A nanobody against a Thermococcus Ig-like domain

A tryptophan set in a β-strand is the most distinctive residue of this site on the target, a bacterial Ig-like domain-containing protein from Thermococcus. The surrounding strands and loops mix glutamates and threonines with aliphatic side chains and prolines. The binder was a nanobody of 125 residues. All structures and binding effects described here were predicted by a model, and none was measured at the bench.

Target sequence: MKIIKVPSKDSVGIIPYGSPPEVELEIQVKQRKGELILWVTNPNTTKVEIDNEVELYEYIGYWQKLDPGIVFLRKRIVLIPGETIEQKLPLELPPGRYRVVKHAYVNGARVRVEKEFTVR

Starting nanobody: EVQLLESGGGLVQPGGSLRLSCAASGRTSDILTMGWFRQAPGKGREFVATIFLPFGSTYYGDSVKGRFTISRDNSKNTAYLQMNSLRAEDTAVYYCAAWRPRSDGYDTGDPDYYWGQGTQVTVSS

In silico complex, binder last:
Amino acid sequence: MKIIKVPSKDSVGIIPYGSPPEVELEIQVKQRKGELILWVTNPNTTKVEIDNEVELYEYIGYWQKLDPGIVFLRKRIVLIPGETIEQKLPLELPPGRYRVVKHAYVNGARVRVEKEFTVR
Amino acid sequence: EVQLLESGGGLVQPGGSLRLSCAASGRTSDILTMGWFRQAPGKGREFVATIFLPFGSTYYGDSVKGRFTISRDNSKNTAYLQMNSLRAEDTAVYYCAAWRPRSDGYDTGDPDYYWGQGTQVTVSS
């Protein structure tokens, strides 16, 4: 955060340079036979870049990161406004409480986006 | 191959309404999203609206929220854009768009993009 001071003794204005930009991604997750399917949507009016990588966690009294055994190409995917992409992971999760994590980039800042879901 | 055909454009007075249609044909069964973008003379392409077909979720550009409504008819592979309270600044060529994910994309989310030829909307008094 960058603070700009007003040059008056009578008052000192603090203009916060900014928090990290808030980015919205909508993530929907569905377990099908043998496949975990993610749909990632950019609901914003400007483009958003995201990592191809998907992180996965399971709740077992605390959040434990899972290794799905998938090697993701290191690349960024550009989502134009309103675009939805689909990622199909070769993964069969047992019943449980899970969290998927995607990383987005807004003005160069890396932002963590999470979605909890349940497999029954 | 997917082909998109826009229709419903035209000339309308400020405050009026138009309904755009976009008919998808060809291999349409795995289209993920349909929507519209627009381009006014001398300006860049602007996001208008999209609908995510599996869940029916809708998304709108800031300049059209509350005035435009996107919908679809799954049996016809057709999307509709109801445009109400039209303004001069809505004048543009409206392009239908559709997305299809790659069928083998475990490590990619790069969908196939399809664009229509555009339909002119002109709002003038």

Numbering runs sequentially along each chain rather than following an antibody scheme. At the start, the nanobody's framework and CDR2 lay against target Ile80, Pro81 and Gly82, with CDR2 extending to Trp39 and Glu26. CDR3 reached target Glu83, Leu73, Lys75 and Pro90. Each mutant was made from the best design so far, the baseline, and compared with it.

1. Tyr106Gln replaced a CDR3 ring that rested on target Pro90. Predicted affinity was essentially unchanged, and the baseline stayed. The glutamine found no lasting partner, which suggests that the contact with the proline contributed little in this pose.

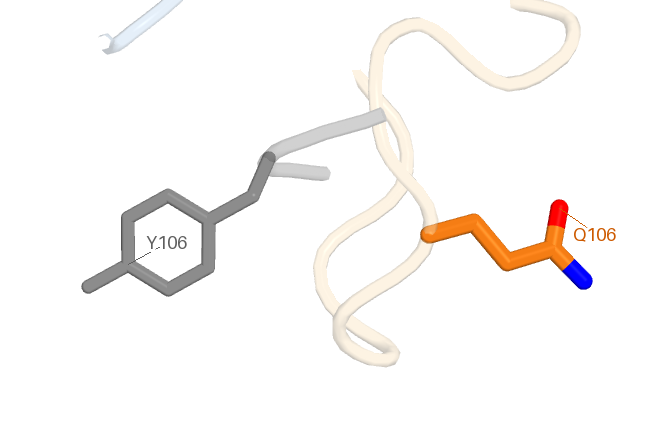
Tyr106Gln, with the old binder laid onto the new pose, the old side chain gray and the new one orange; no target residue (blue in the close-ups) is near enough to be drawn. Throughout, dashed lines are the polar contacts of just the one model drawn; the text goes by what most predictions agree on, which may be fewer bonds.

2. Phe52Leu + Thr108Ser changed a CDR2 ring lying against target Trp39 and Thr84, and a CDR3 threonine hydrogen-bonded to target Lys75. Computed binding held level, so neither was kept. Leu52 retained only Thr84, while Ser108 touched target Gln87 and bonded through its backbone to Asn52 and Lys75. Binder Tyr106 also gained hydrogen bonds to target Gln87 and Lys88, and binder Asp107 to target Asn52. These CDR3 gains may have offset the loss at the tryptophan.

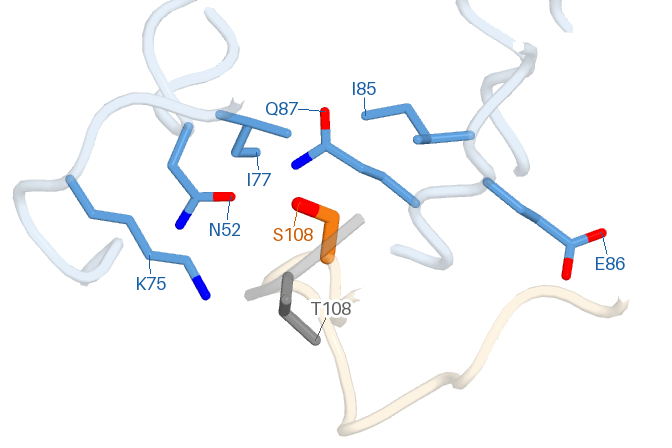
Thr108Ser, with target Asn52, Lys75 and Gln87 among the residues shown.

3. Leu32Ile + Tyr113His altered a CDR1 leucine that grazed target Trp39 and Thr84 to Glu86, and a CDR3 tyrosine that leaned on and hydrogen-bonded to target Glu83. The modelled interface was about as good as before, and the pair was dropped. Ile32 settled against Thr84, and His113 preserved the hydrogen bond. Binder Arg102 gained a salt bridge to Glu83 and a bond to the target's Val78 backbone, while binder Tyr59 lost its bond to target Glu26. Gains and losses perhaps cancelled.

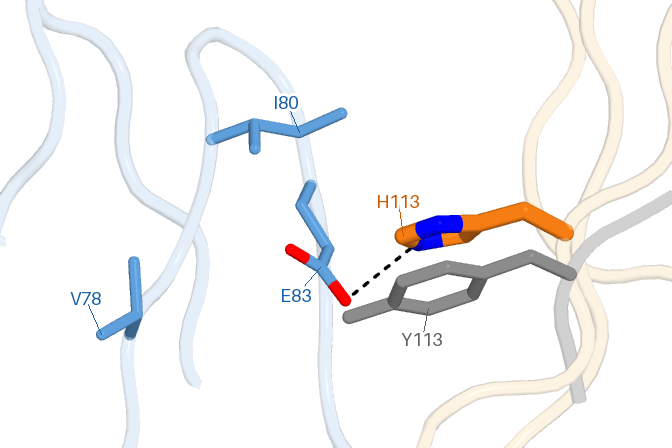
Tyr113His beside target Val78, Ile80 and Glu83.

4. Thr50Gln + Pro101Asn replaced a CDR2 threonine that sat against target Gly82 and hydrogen-bonded to its backbone, along with a CDR3 proline that brushed target Glu86. Predicted affinity decreased sharply, and the mutant was discarded. The model could not place it reliably. Glutamine may be too long for the close approach to the glycine, or CDR3 may have needed the proline's rigidity; the pair could not separate these possibilities.

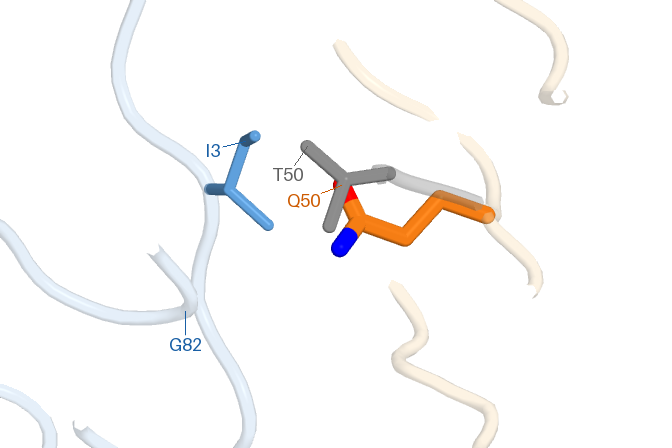
Thr50Gln with target Ile3 and Gly82.

5. Tyr106Ile put a branched hydrocarbon in place of the ring touching target Pro90. Computed binding went neither up nor down appreciably, leaving the baseline in place. Isoleucine contacted both Pro90 and Ile70 of the target. Since polar and nonpolar replacements fared alike, the position appeared permissive in the starting design.

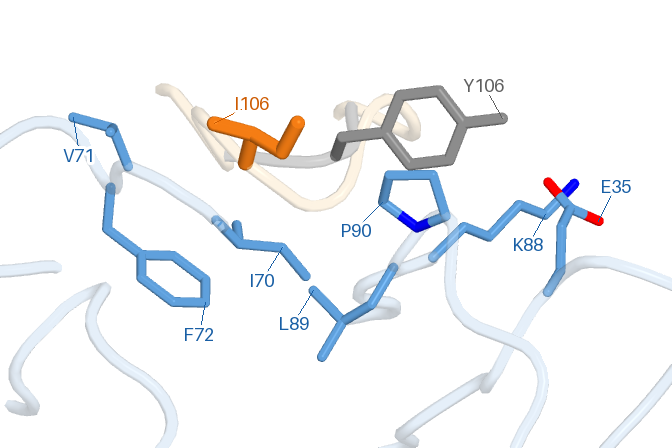
Tyr106Ile near target Ile70, Phe72, Leu89 and Pro90.

6. Trp99Leu + Gly109Ile changed CDR3 twice, at a tryptophan lying against target Ile80 and Glu83 and at a glycine with no persistent contact. The modelled interface improved, and this mutant became the baseline. Leu99 kept only Glu83, and Ile109 just reached target Lys75. Those contacts did not explain the gain. Removing a bulky indole might have eased the fit, but neither substitution was tested alone here.

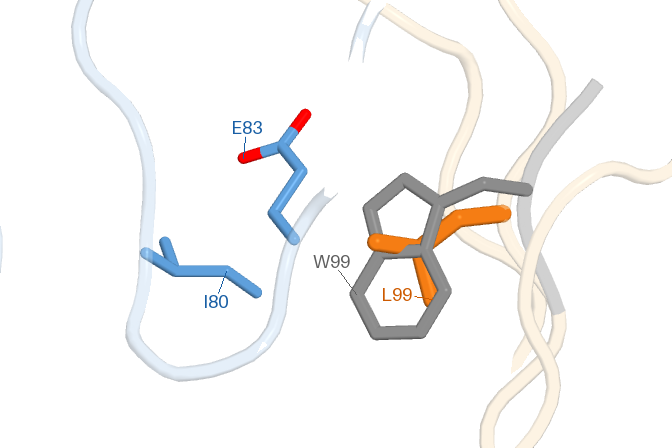
Trp99Leu facing target Ile80 and Glu83.

7. Tyr59Ala removed a CDR2 ring that lay across target Glu26, Thr41 and Pro43 and hydrogen-bonded to the glutamate. Computed binding went down steeply, so the tyrosine stayed. No trustworthy pose emerged. A methyl group can neither cover that patch nor reach the carboxylate, which probably left CDR2 without an anchor.

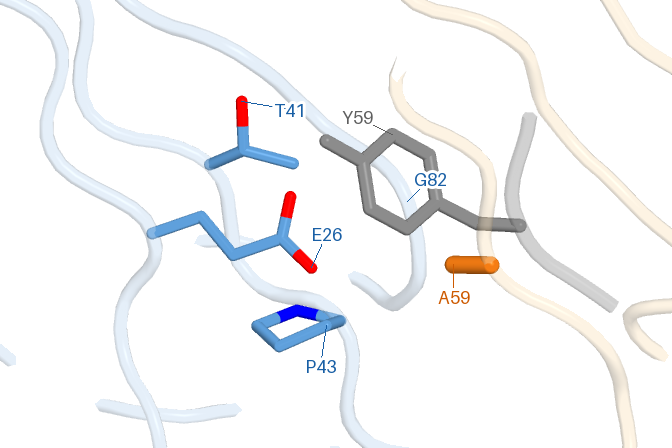
Tyr59Ala with target Glu26, Thr41, Pro43 and Gly82.

8. Ser57Asn lengthened a CDR2 side chain that had no regular contact with the target. Predicted affinity hardly moved, and the substitution was not adopted. Asparagine only skimmed target Glu26 and Gln28, as one might expect at a rim position where either small polar residue can face water.

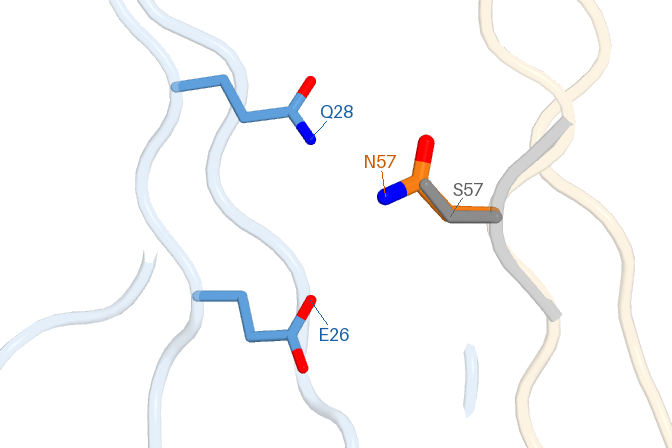
Ser57Asn next to target Glu26 and Gln28.

9. Leu32Ile, this time alone, changed the CDR1 leucine that now rested against target Glu86. The modelled interface deteriorated, and leucine was retained. Ile32 moved its contact to target Thr84. Elsewhere, binder Asp62 met target Thr45, and binder Asp107 and Thr108 bonded to target Asn52, so the contacts offered no clear reason for the decline. The same substitution had been part of the neutral third mutant, so any cost probably depended on the surrounding sequence.

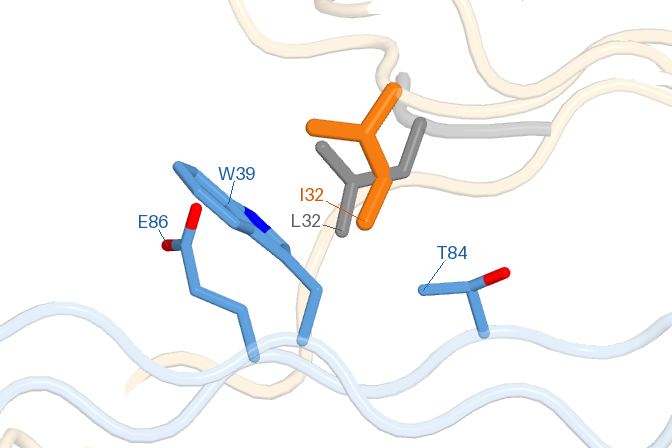
Leu32Ile with target Trp39, Thr84 and Glu86.

10. Tyr59Phe + Tyr113Glu replaced two hydrogen-bonding tyrosines, the first lying on target Glu26, Thr41 and Pro43, the second on target Ile80 and Glu83. There was a large decrease in predicted affinity, and both tyrosines were kept. The complex could not be modelled with confidence. Phenylalanine lacks the hydroxyl that bonded to Glu26, and a glutamate at 113 would be expected to repel Glu83. Either or both could have been responsible.

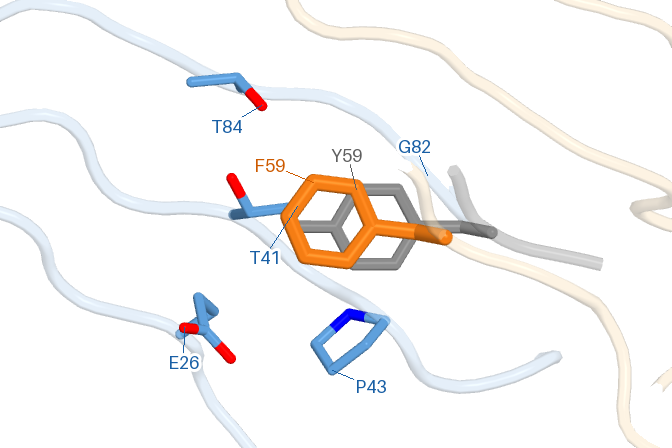
Tyr59Phe with target Glu26, Thr41, Pro43, Gly82 and Thr84.

11. Tyr59Trp enlarged the ring that covered target Thr41 and Pro43 and bonded to Glu26. The modelled interface deteriorated severely, leaving the baseline as it was. Again the pose was uncertain. Indole is aromatic and can donate a hydrogen bond, but it is wider and holds its donor elsewhere. Taken with the alanine result, this suggested a need for tyrosine's particular shape and reach.

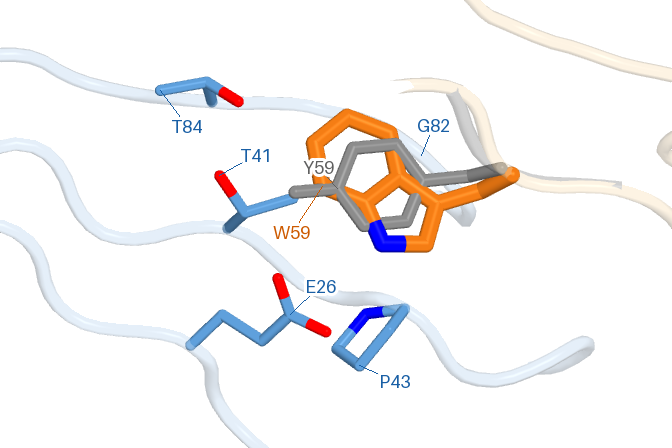
Tyr59Trp among target Glu26, Thr41, Pro43, Gly82 and Thr84.

12. Leu99Phe put a ring in place of the CDR3 leucine that touched target Glu83. Predicted affinity increased, and the substitution entered the baseline. Phe99 contacted both Ile80 and Glu83 of the target, and the pose shifted. Binder Pro101 now met target Glu86, while binder Asp107 settled against target Asn52 and bonded to the Leu73 backbone. Phenylalanine plausibly offered the reach to Ile80 that leucine lacked, without the bulk of tryptophan.

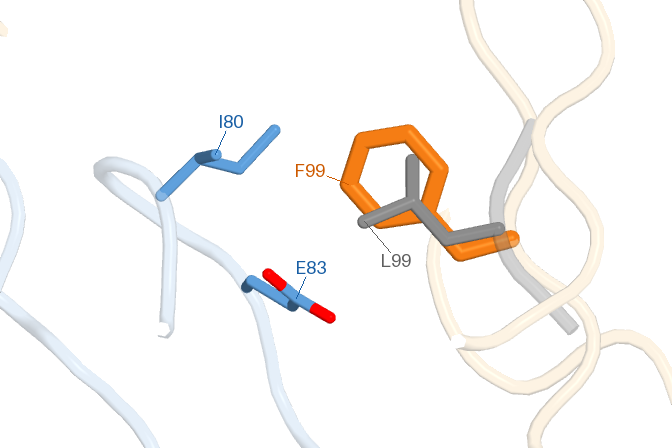
Leu99Phe against target Ile80 and Glu83.

13. Thr50Leu exchanged the small CDR2 residue bonded to the backbone of target Gly82 for a larger, nonpolar one. Computed binding went down drastically, and threonine remained. No dependable pose was found. Leucine cannot make that hydrogen bond and, like the glutamine tried earlier, is longer than threonine. Both results fitted a tight space over the glycine that suits a short side chain with a hydroxyl.

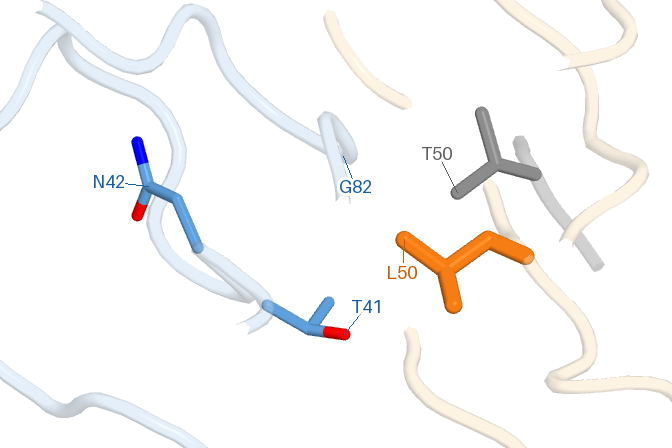
Thr50Leu with target Thr41, Asn42 and Gly82.

14. Ile109Gly restored the original CDR3 residue where isoleucine had only brushed target Lys75. Computed binding went up, giving a new baseline. The glycine remained just as peripheral, but other contacts rearranged. Binder Arg102 formed a salt bridge with target Glu83 and bonded to the Val78 backbone, and binder Tyr106 bonded to the target's Val71 backbone. Binder Leu32 and Thr108 let go of target Glu86, and binder Pro111 of target Glu83. Glycine's flexibility probably let the loop seat better, hinting that the sixth mutant had owed its gain to position 99.

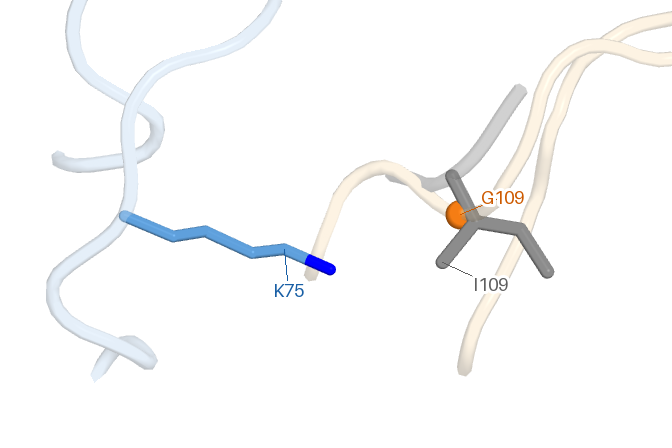
Ile109Gly near target Lys75.

15. Phe52Ser + Asp107Asn removed the CDR2 ring on target Trp39 and Thr84, and neutralized a CDR3 aspartate that touched and hydrogen-bonded to target Asn52 and the Leu73 backbone. Predicted affinity decreased greatly, and the pair was rejected. Ser52 bonded to Thr84 but left Trp39, which binder Pro54 now touched. Asn107 kept Leu73 but lost target Asn52, and binder Tyr106 lost its bond to target Val71. New contacts from binder Leu32 and Gly105 did not compensate. Less nonpolar cover on the tryptophan, a looser CDR3, or both may have caused the fall.

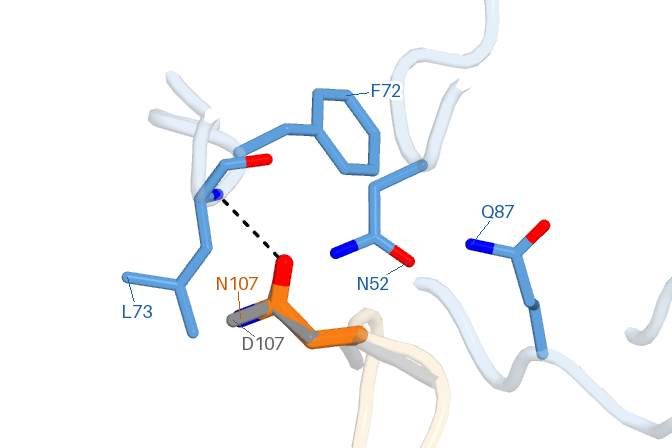
Asp107Asn with target Asn52, Phe72, Leu73 and Gln87.

16. Asp107Tyr placed a large ring where the aspartate had engaged target Asn52 and Leu73. The modelled interface deteriorated markedly, so aspartate was retained. Tyr107 had no stable contact, and neighboring Tyr106 lost its hold on target Val71, Gln87 and Leu89. The compact carboxylate seemed to pin this part of CDR3, a role that tyrosine could not fill and that asparagine had apparently filled only in part.

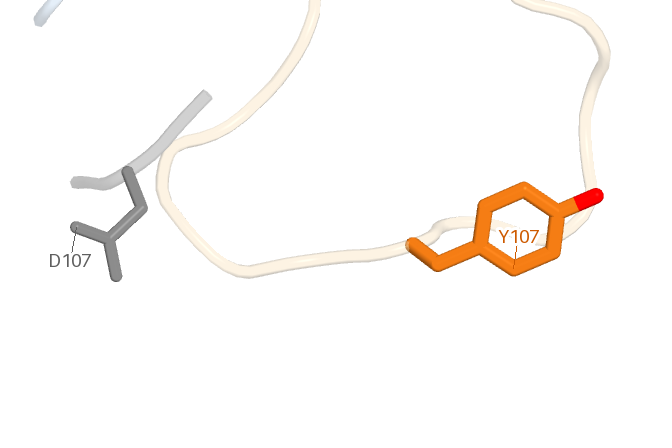
Asp107Tyr, with the old binder laid onto the new pose and no target residue near enough to be drawn.

The best design was the fourteenth mutant. With Gly109 restored, it differed from the starting nanobody only by Trp99Phe, yet its predicted affinity was much higher and its interface was modelled with confidence.

Final sequence: EVQLLESGGGLVQPGGSLRLSCAASGRTSDILTMGWFRQAPGKGREFVATIFLPFGSTYYGDSVKGRFTISRDNSKNTAYLQMNSLRAEDTAVYYCAAFRPRSDGYDTGDPDYYWGQGTQVTVSS

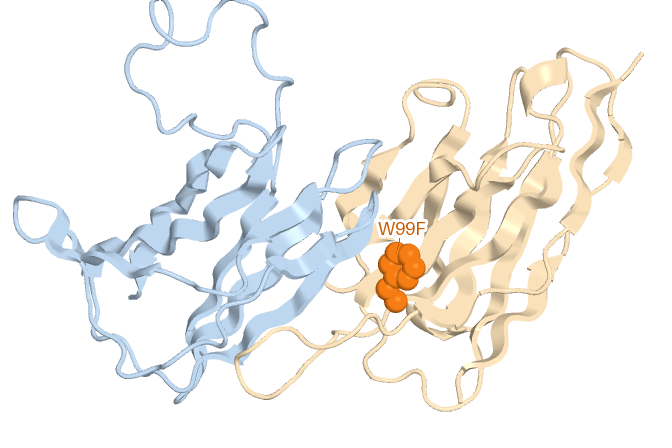
The final complex, with the target pale blue, the binder pale orange and the side chain that differs from the start as orange spheres.

On the CDR2 side, the predictions favored binder Thr50 against the backbone of target Gly82, and binder Tyr59 across target Glu26, Thr41 and Pro43. Longer residues at 50, and smaller or larger ones at 59, were the changes to avoid. Binder Phe52 and Phe55 covered target Trp39; at 52, leucine was tolerated and serine appeared in a much poorer mutant, though neither was tested alone.

In CDR3, the predictions favored a medium-sized aromatic, Phe99, over target Ile80 and Glu83. Binder Arg102 and Tyr113 supplied a positive charge and a hydrogen-bond donor to that glutamate, making an acid at 113 a likely liability. They also favored compact Asp107 at target Asn52 and Leu73, and glycine at 109, with bulk disfavored at both. Binder position 57 was permissive, as was 106 before it became more extensively engaged. Overall, the modelled target preferred closely fitted rings and short polar anchors, carried on a CDR3 flexible enough to settle against it.